How can a small helical protein grip a surface made of strands and loops, where nonpolar side chains lie among charged groups and exposed backbone? Burying the former is favorable, while burying the latter without a partner is costly. The target posing this problem is a bacterial GIY-YIG nuclease family protein.

Target sequence: MNIIFDEHEFSLPTRIAEWEPPKKPGLYVILKADLSSSPIPLKPIYFGQTRNFAERGFLKSHENYKYWVKEAGSEDSIFIAIYIMLGSIEEERKTMEDDLIAKYRPVCN

Starting minibinder, 69 residues: SREIEQTMTIILILLFIFDGLPKVSPASKRERAEIKRAFDRAAAAGDLRRLQELKQQIAALVKRAKAAQ

Structure prediction before any mutation:
């Protein structure tokens, strides 16, 4: 069960509190509920990239975490989906991140 | 089928959205529980028509519950 952004297949969206980070590089999208979105009632509010999703201080220590909480309405209303990019270098991930930010213009970027 | 799987996915996401709402009435929580029970039966039966009805039902519940925040 996957969500698609710009023809890329991201993982099943999961609430951030229940998400288990893999030790892998890639892109992530932070989402909130949006019942006007179809077919999946979520909208992106932030795109980011990492060399390792399991890095210490990744999500809850993120400088934008409080803005995600405010936009979604609570910590329990924040969703994450990821796109794993095995073997990627930072330039590749940042290029794709910039493309996604430009296309979706998420409110928290 | 693909359509059944997609409908079930959307229902599960809507249930997750409901569960993230901070101020939900007991009546709304009971309705959520009833929808989940009906979902389990419809999914086991492969009943697409019923799954589509449940999708609309949970979407409406989430909308009402969000408006009550």
């Amino acid at each position: 069960m996957n969500i698609i952004f710009d023809e890329h297949e991201f993982s099943l969206p999961t609430r951030i509190a229940e998400w288990e980070p893999p030790k892998k590089p890639g892109l992530y999208v932070i989402l909130k509920a949006d019942l006007s979105s179809s077919p999946i009632p979520l909208k992106p509010i932030y795109f980011g990239q990492t060399r390792n999703f399991a890095e210490r201080g990744f999500l809850k220590s993120h400088e934008n975490y409080k803005y995600w909480v405010k936009e979604a309405g609570s910590e329990d209303s924040i969703f994450i989906a990821i796109y794993i990019m095995l073997g990627s270098i930072e330039e590749e991930r940042k290029t794709m991140e910039d493309d996604l930010i430009a296309k979706y213009r998420p409110v928290c970027n | 089928s693909r359509e059944i799987e997609q409908t079930m996915t959307i229902i599960l996401i809507l249930l997750f959205i409901f569960d993230g709402l901070p101020k939900v009435s007991p009546a709304s929580k009971r309705e959520r529980a009833e929808i989940k029970r009906a979902f389990d039966r419809a999914a086991a039966a492969g009943d697409l028509r019923r799954l589509q009805e449940l999708k609309q039902q949970i979407a409406a519940l989430v909308k009402r519950a969000k408006a009550a925040q």

Every structure and binding outcome here is computed, and nothing is measured.

At the start, the binder's helix 1 lies against target M1, A33, P39 to L42 and F79, while helix 3 meets target L35. Each mutant is compared with the parent sequence, the best design so far. Mutations always refer to the binder.

## Mutant 1: I17L

What happens when I17L moves a side-chain branch in helix 1?

Result: The mutant is less likely to bind, by the model. I17 rests against target A33, P41, L42 and F79, whereas the leucine version has no reliable placement. The two residues are alike in size and hydrophobicity, so shape probably matters here.

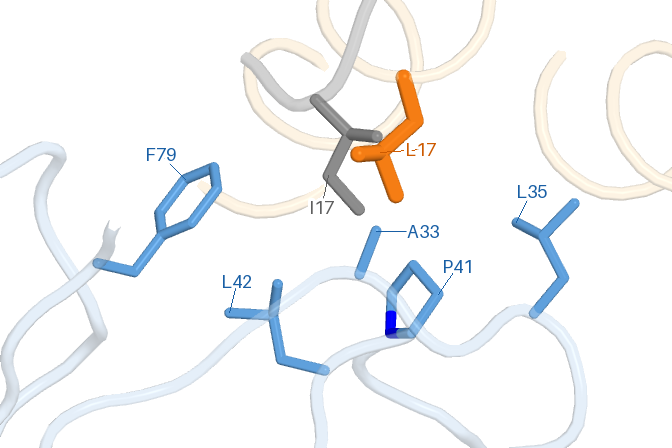
I17L, with the old side chain in gray, the new one in orange, and target A33, L35, P41, L42 and F79 in blue. Here and below, any dashes link polar atoms that lie close in one sampled model; the description keeps to bonds found in a majority of the models.

## Mutant 2: I17V

How does I17V, one carbon smaller, compare?

Result: The model finds it about as likely to bind, and the parent sequence stays. V17 only grazes target A33 and L35. The binder shifts, losing T9's contact with target M1 and G20's backbone hydrogen bond to target S77. In exchange, R2 forms a salt bridge with target E9, I10 reaches target I40, and I13 reaches target F79, which may offset the losses.

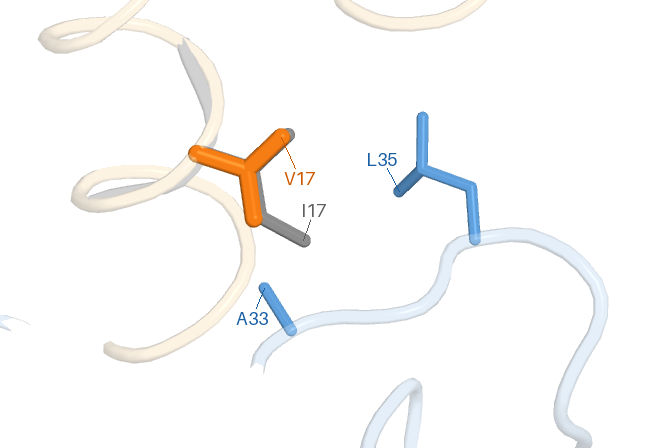
I17V beside target A33 and L35, with the old binder overlaid on the new pose.

## Mutant 3: D19G

What follows when D19G removes a side chain near the end of helix 1?

Result: Binding becomes far less likely in the model. D19 only brushes target R15, yet the mutant cannot be placed with confidence. That light contact hardly explains the loss; flexible glycine may destabilize the helix.

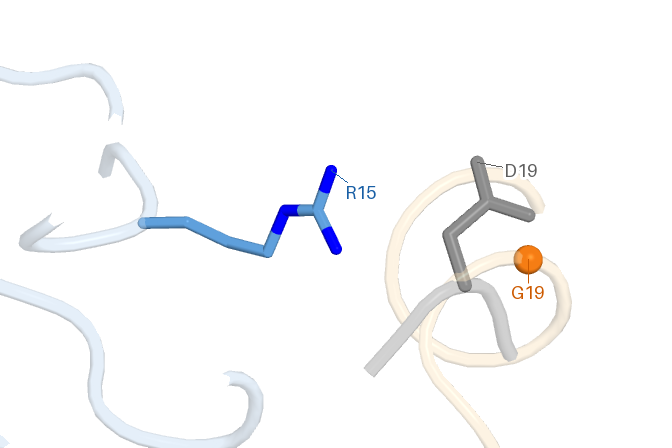
D19G near target R15, with the mutant overlaid on the earlier pose.

## Mutant 4: L21K

What does L21K do in the loop after helix 1?

Result: This mutant is more likely to bind, by the model, and becomes the parent sequence. L21 skims target S77, while K21 has no lasting partner. The binder repositions: R2 forms a salt bridge with target E9, I10 meets target I40, and I13 meets target F79. Meanwhile T9 leaves target M1, I17 leaves target F79, and G20 loses its backbone hydrogen bond to target S77. The benefit seems indirect, perhaps because lysine suits a water-exposed loop.

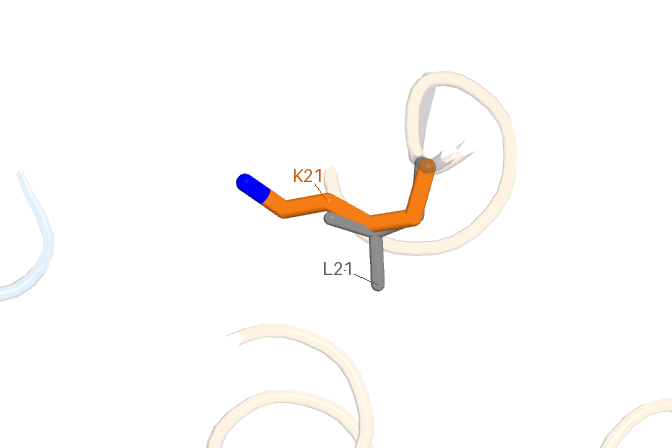
L21K, with the old binder overlaid on the new pose and no target residue near enough to draw.

## Mutant 5: I17P

How does helix 1 respond to I17P?

Result: By the model, the mutant is far less likely to bind. I17 now contacts target A33, L35 and P41, but with proline no dependable complex emerges. Proline lacks the backbone NH used in helical hydrogen bonding and probably distorts this turn.

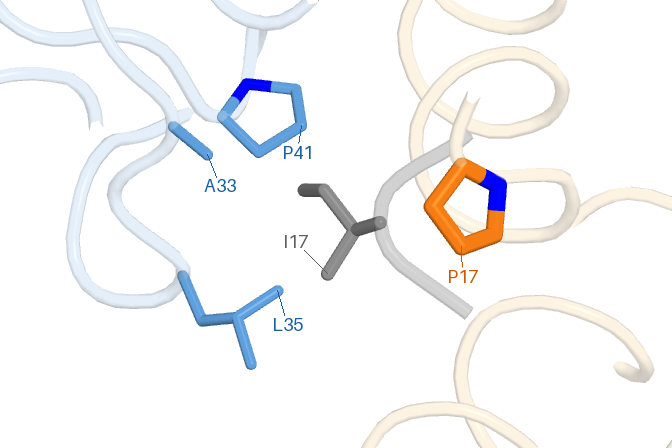
I17P overlaid on the earlier pose, beside target A33, L35 and P41.

## Mutant 6: Q6K

What comes of adding a positive charge early in helix 1 with Q6K?

Result: The modelled likelihood of binding is essentially unchanged, so Q6 stays. Glutamine lies against target M1, while lysine only just reaches target L12. Both are long and polar, and this position appears to accept either.

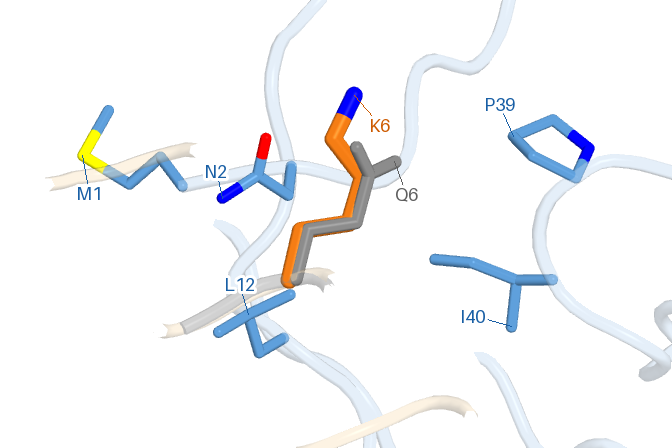
Q6K among target M1, N2, L12, P39 and I40.

## Mutant 7: I10E

What is the effect of I10E, which puts an acid in the middle of helix 1?

Result: The model makes binding far less likely. I10 covers target P39 and I40, and the glutamate mutant has no convincing placement. These nonpolar side chains presumably cannot repay a carboxylate for the water it would shed.

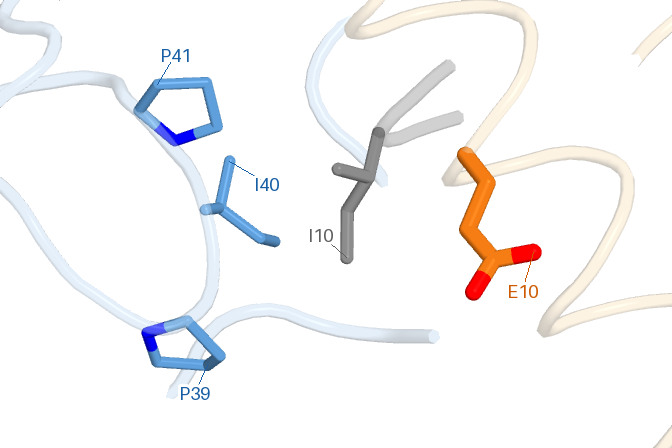
I10E with target P39, I40 and P41.

## Mutant 8: I13Y

How does I13Y, an aromatic substitution one turn further along, fare?

Result: It is far less likely to bind, according to the model. I13 nestles against target P41, L42 and F79; with tyrosine, the binder's position becomes uncertain. The ring may be too bulky, or its hydroxyl may lack a partner.

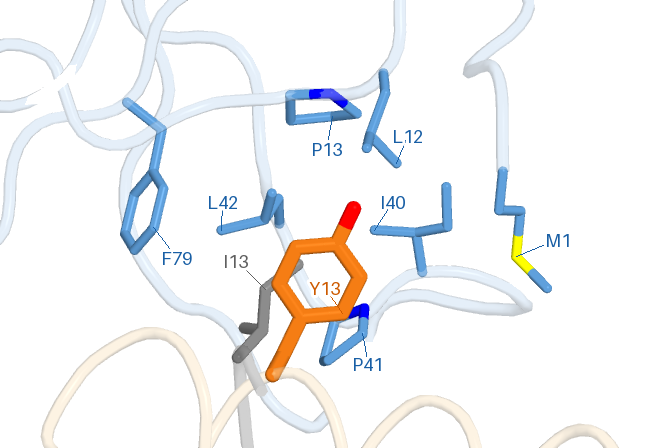
I13Y amid target residues including I40, P41, L42 and F79.

## Mutant 9: L14V

What happens when L14V shortens the neighboring side chain in helix 1?

Result: Predicted binding is far less likely. Valine touches target P41 as leucine does, and binder K66 gains a contact with target L35, so the contacts do not explain the drop. Valine's shorter reach or weaker helix preference might.

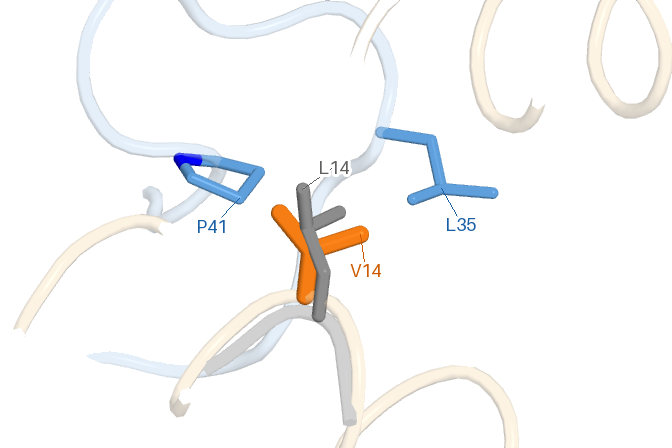
L14V next to target L35 and P41.

## Mutant 10: L14A

What about L14A, which leaves a methyl group at this position?

Result: This mutant, too, is far less likely to bind in the model. Leucine leans on target P41, while the alanine version finds no trustworthy arrangement. Since alanine favors helices, lost nonpolar bulk is the better shared explanation for L14A and L14V.

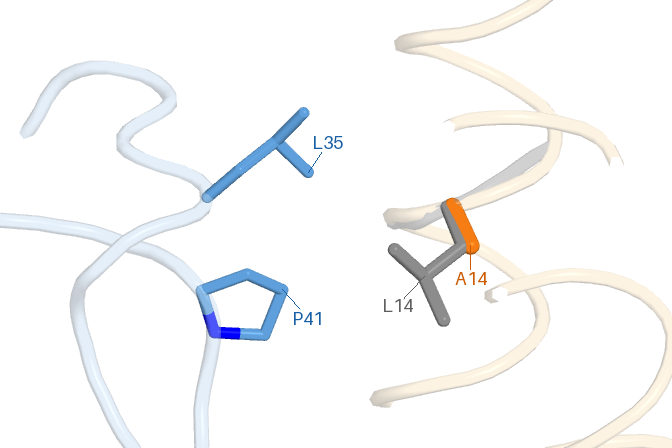
L14A overlaid on the earlier pose, near target L35 and P41.

## Mutant 11: L14F

And what does L14F, with its aromatic ring, do?

Result: The model rates it more likely to bind, and F14 joins K21 in the parent sequence. Phenylalanine keeps the contact with target P41 and extends to target L35, which binder K66 now also meets. L14V gains that same K66 contact, so the ring's greater nonpolar reach is the likelier cause.

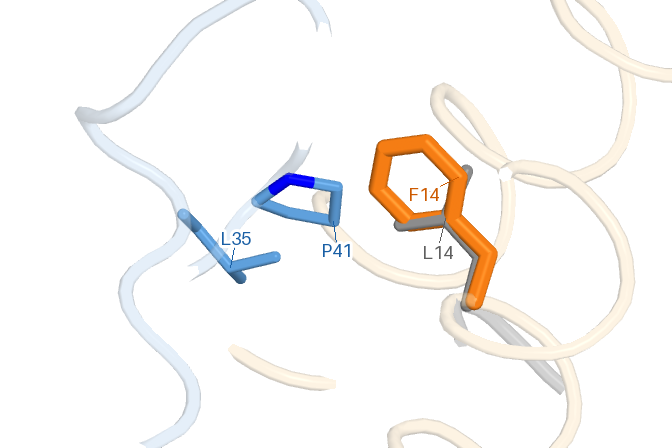
L14F beside target L35 and P41.

## Mutant 12: I10R

How does a positive charge, introduced by I10R, behave in helix 1?

Result: Binding is far less likely, by the model. I10's fit against target P39 and I40 gives way to an unresolved placement. With both glutamate and arginine disfavored, this patch seems to call for a nonpolar partner.

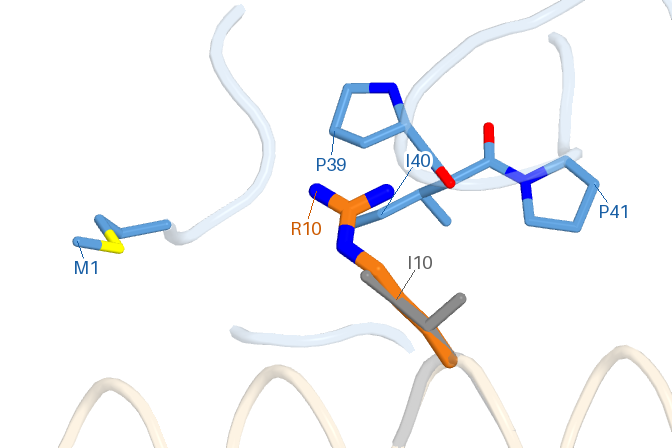
I10R overlaid on the earlier pose, with target M1, P39, I40 and P41.

## Mutant 13: I13Y

What does I13Y do in helix 1 now that F14 is its neighbor?

Result: Again the model finds the mutant far less likely to bind. I13 still sits against target P41, L42 and F79, and tyrosine again yields no reliable complex. The repeat suggests a local misfit that persists with either neighbor.

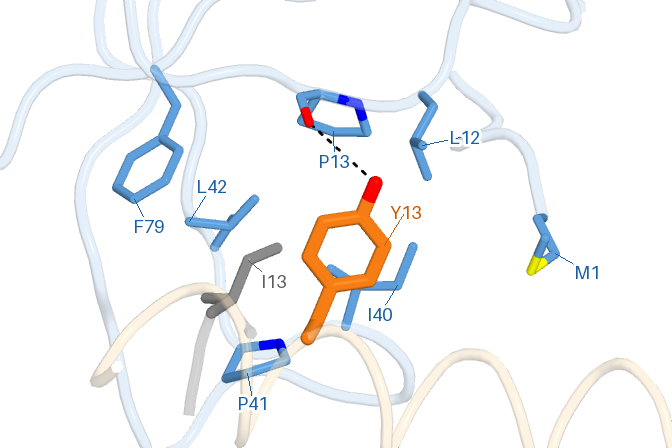
I13Y with nearby target residues including P13, P41, L42 and F79.

## Mutant 14: V62A

What follows from trimming a helix 3 side chain with V62A?

Result: The mutant is predicted to be less likely to bind. V62 presses on target L35, which alanine scarcely reaches, and binder Q6 loses a hydrogen bond to the backbone of target M1. Valine's methyl groups probably help bury L35.

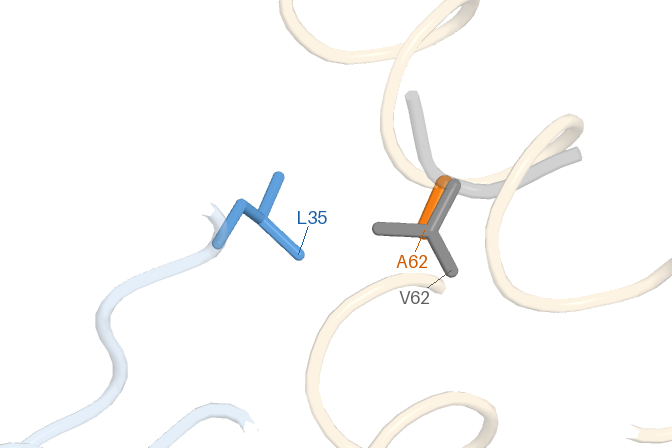
V62A facing target L35.

## Mutant 15: K63R

How does K63R, which keeps the charge in helix 3, compare?

Result: Binding is about equally likely in the model, and K63 is retained. Lysine makes glancing contact with target L35, while arginine donates a hydrogen bond to that residue's backbone. Such a bond may add little when it merely replaces one to water.

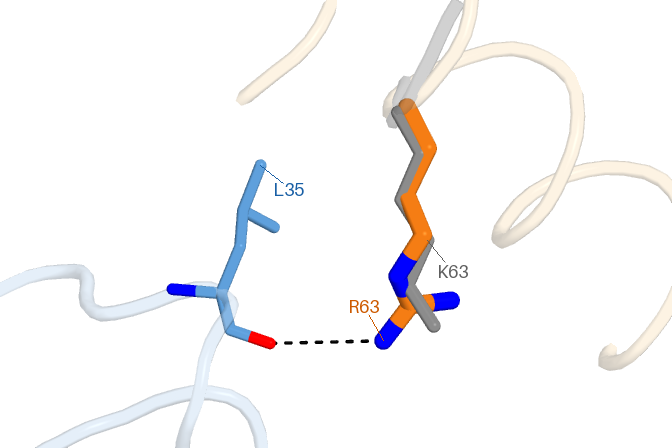
K63R alongside target L35.

## Mutant 16: K66R

What does the same exchange, K66R, do one turn later?

Result: Here the model judges binding far less likely. Both lysine and arginine lie against target L35, so the contacts leave the loss unexplained. A conservative mutation can evidently be neutral at one position and costly at another nearby.

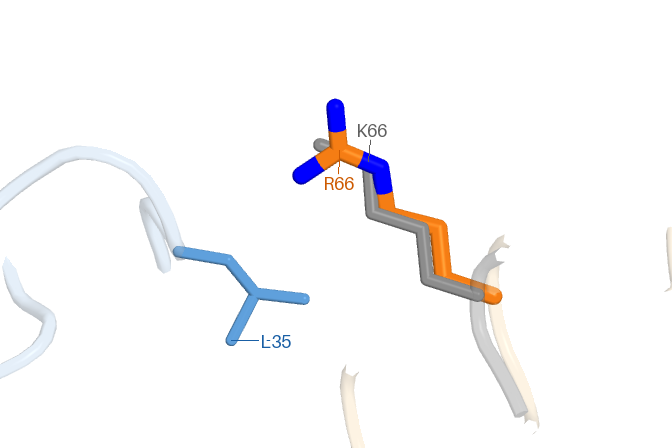
K66R near target L35.

## Mutant 17: F16Q

What happens when F16Q replaces a ring in helix 1 with an amide?

Result: The mutant is more likely to bind, by the model, and Q16 enters the parent sequence. F16 rests on target R15, S77 and F79. Glutamine still contacts R15 and F79, and adds hydrogen bonds to the backbone of target P13 and R15, plausibly satisfying polar groups that a phenyl ring cannot.

The binder also shifts, which may contribute. M8 meets target M1, I13 meets target P13, and I17 regains target F79. Binder Q6 loses its contacts with target M1 and L12, including the hydrogen bond to M1's backbone.

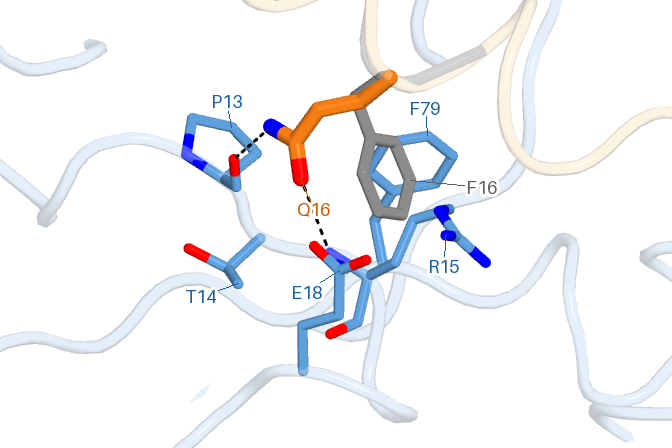
F16Q with target P13, T14, R15, E18 and F79, the old binder overlaid on the new pose.

## Mutant 18: I17R

What is the effect of I17R, which puts a long, charged side chain in helix 1?

Result: By the model, binding is far less likely. I17 fits against target A33, P41 and F79, whereas the arginine mutant has no credible placement. Both its charge and its shape probably suit this nonpolar patch poorly.

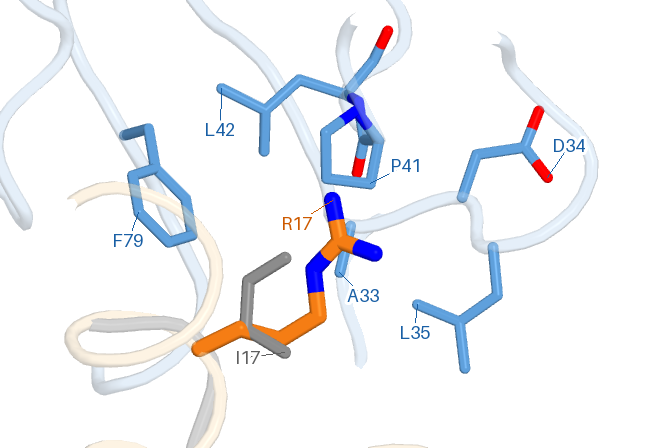
I17R overlaid on the earlier pose, among target A33, D34, L35, P41, L42 and F79.

## What the predictions favor

The best design carries L14F, F16Q and L21K. It has a confidently predicted interface and is far more likely to bind than the start, by the model.

Final sequence: SREIEQTMTIILIFLQIFDGKPKVSPASKRERAEIKRAFDRAAAAGDLRRLQELKQQIAALVKRAKAAQ

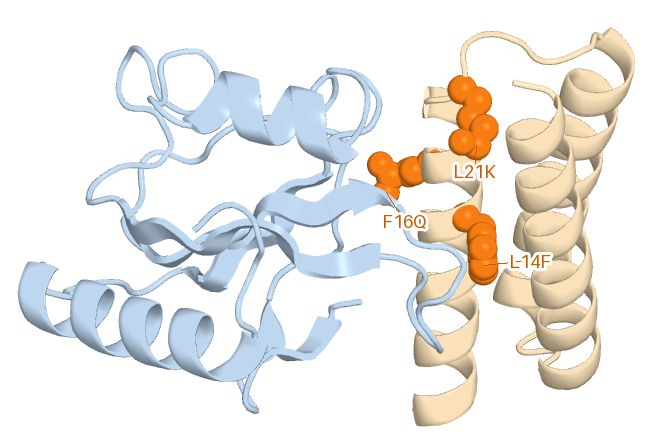
The whole final complex, with the target pale blue, the binder pale orange and the side chains that differ from the start as orange spheres.

The predictions favor a nonpolar face on helix 1, centered on target P39 to L42. Binder I10 covers target P39 and I40, and I13 spans target P13 and I40 to L42. Position 14, over target P41, prefers a large hydrophobe, with phenylalanine the best tried. Position 17, against target A33, P41 and F79, appears to want the beta-branched shape of isoleucine or valine.

Around this core, binder M8 and L12 contact target M1, binder T9 contacts target L12, and V62 in helix 3 covers target L35. Polar side chains are favored at binder position 16, where glutamine hydrogen-bonds to target backbone, and at loop position 21, where lysine outperforms leucine.

The predictions argue against charge at binder position 10, tyrosine at 13, smaller side chains at 14 or 62, and leucine, proline or arginine at 17. They also disfavor glycine at 19 and arginine at 66, for reasons the contacts do not reveal.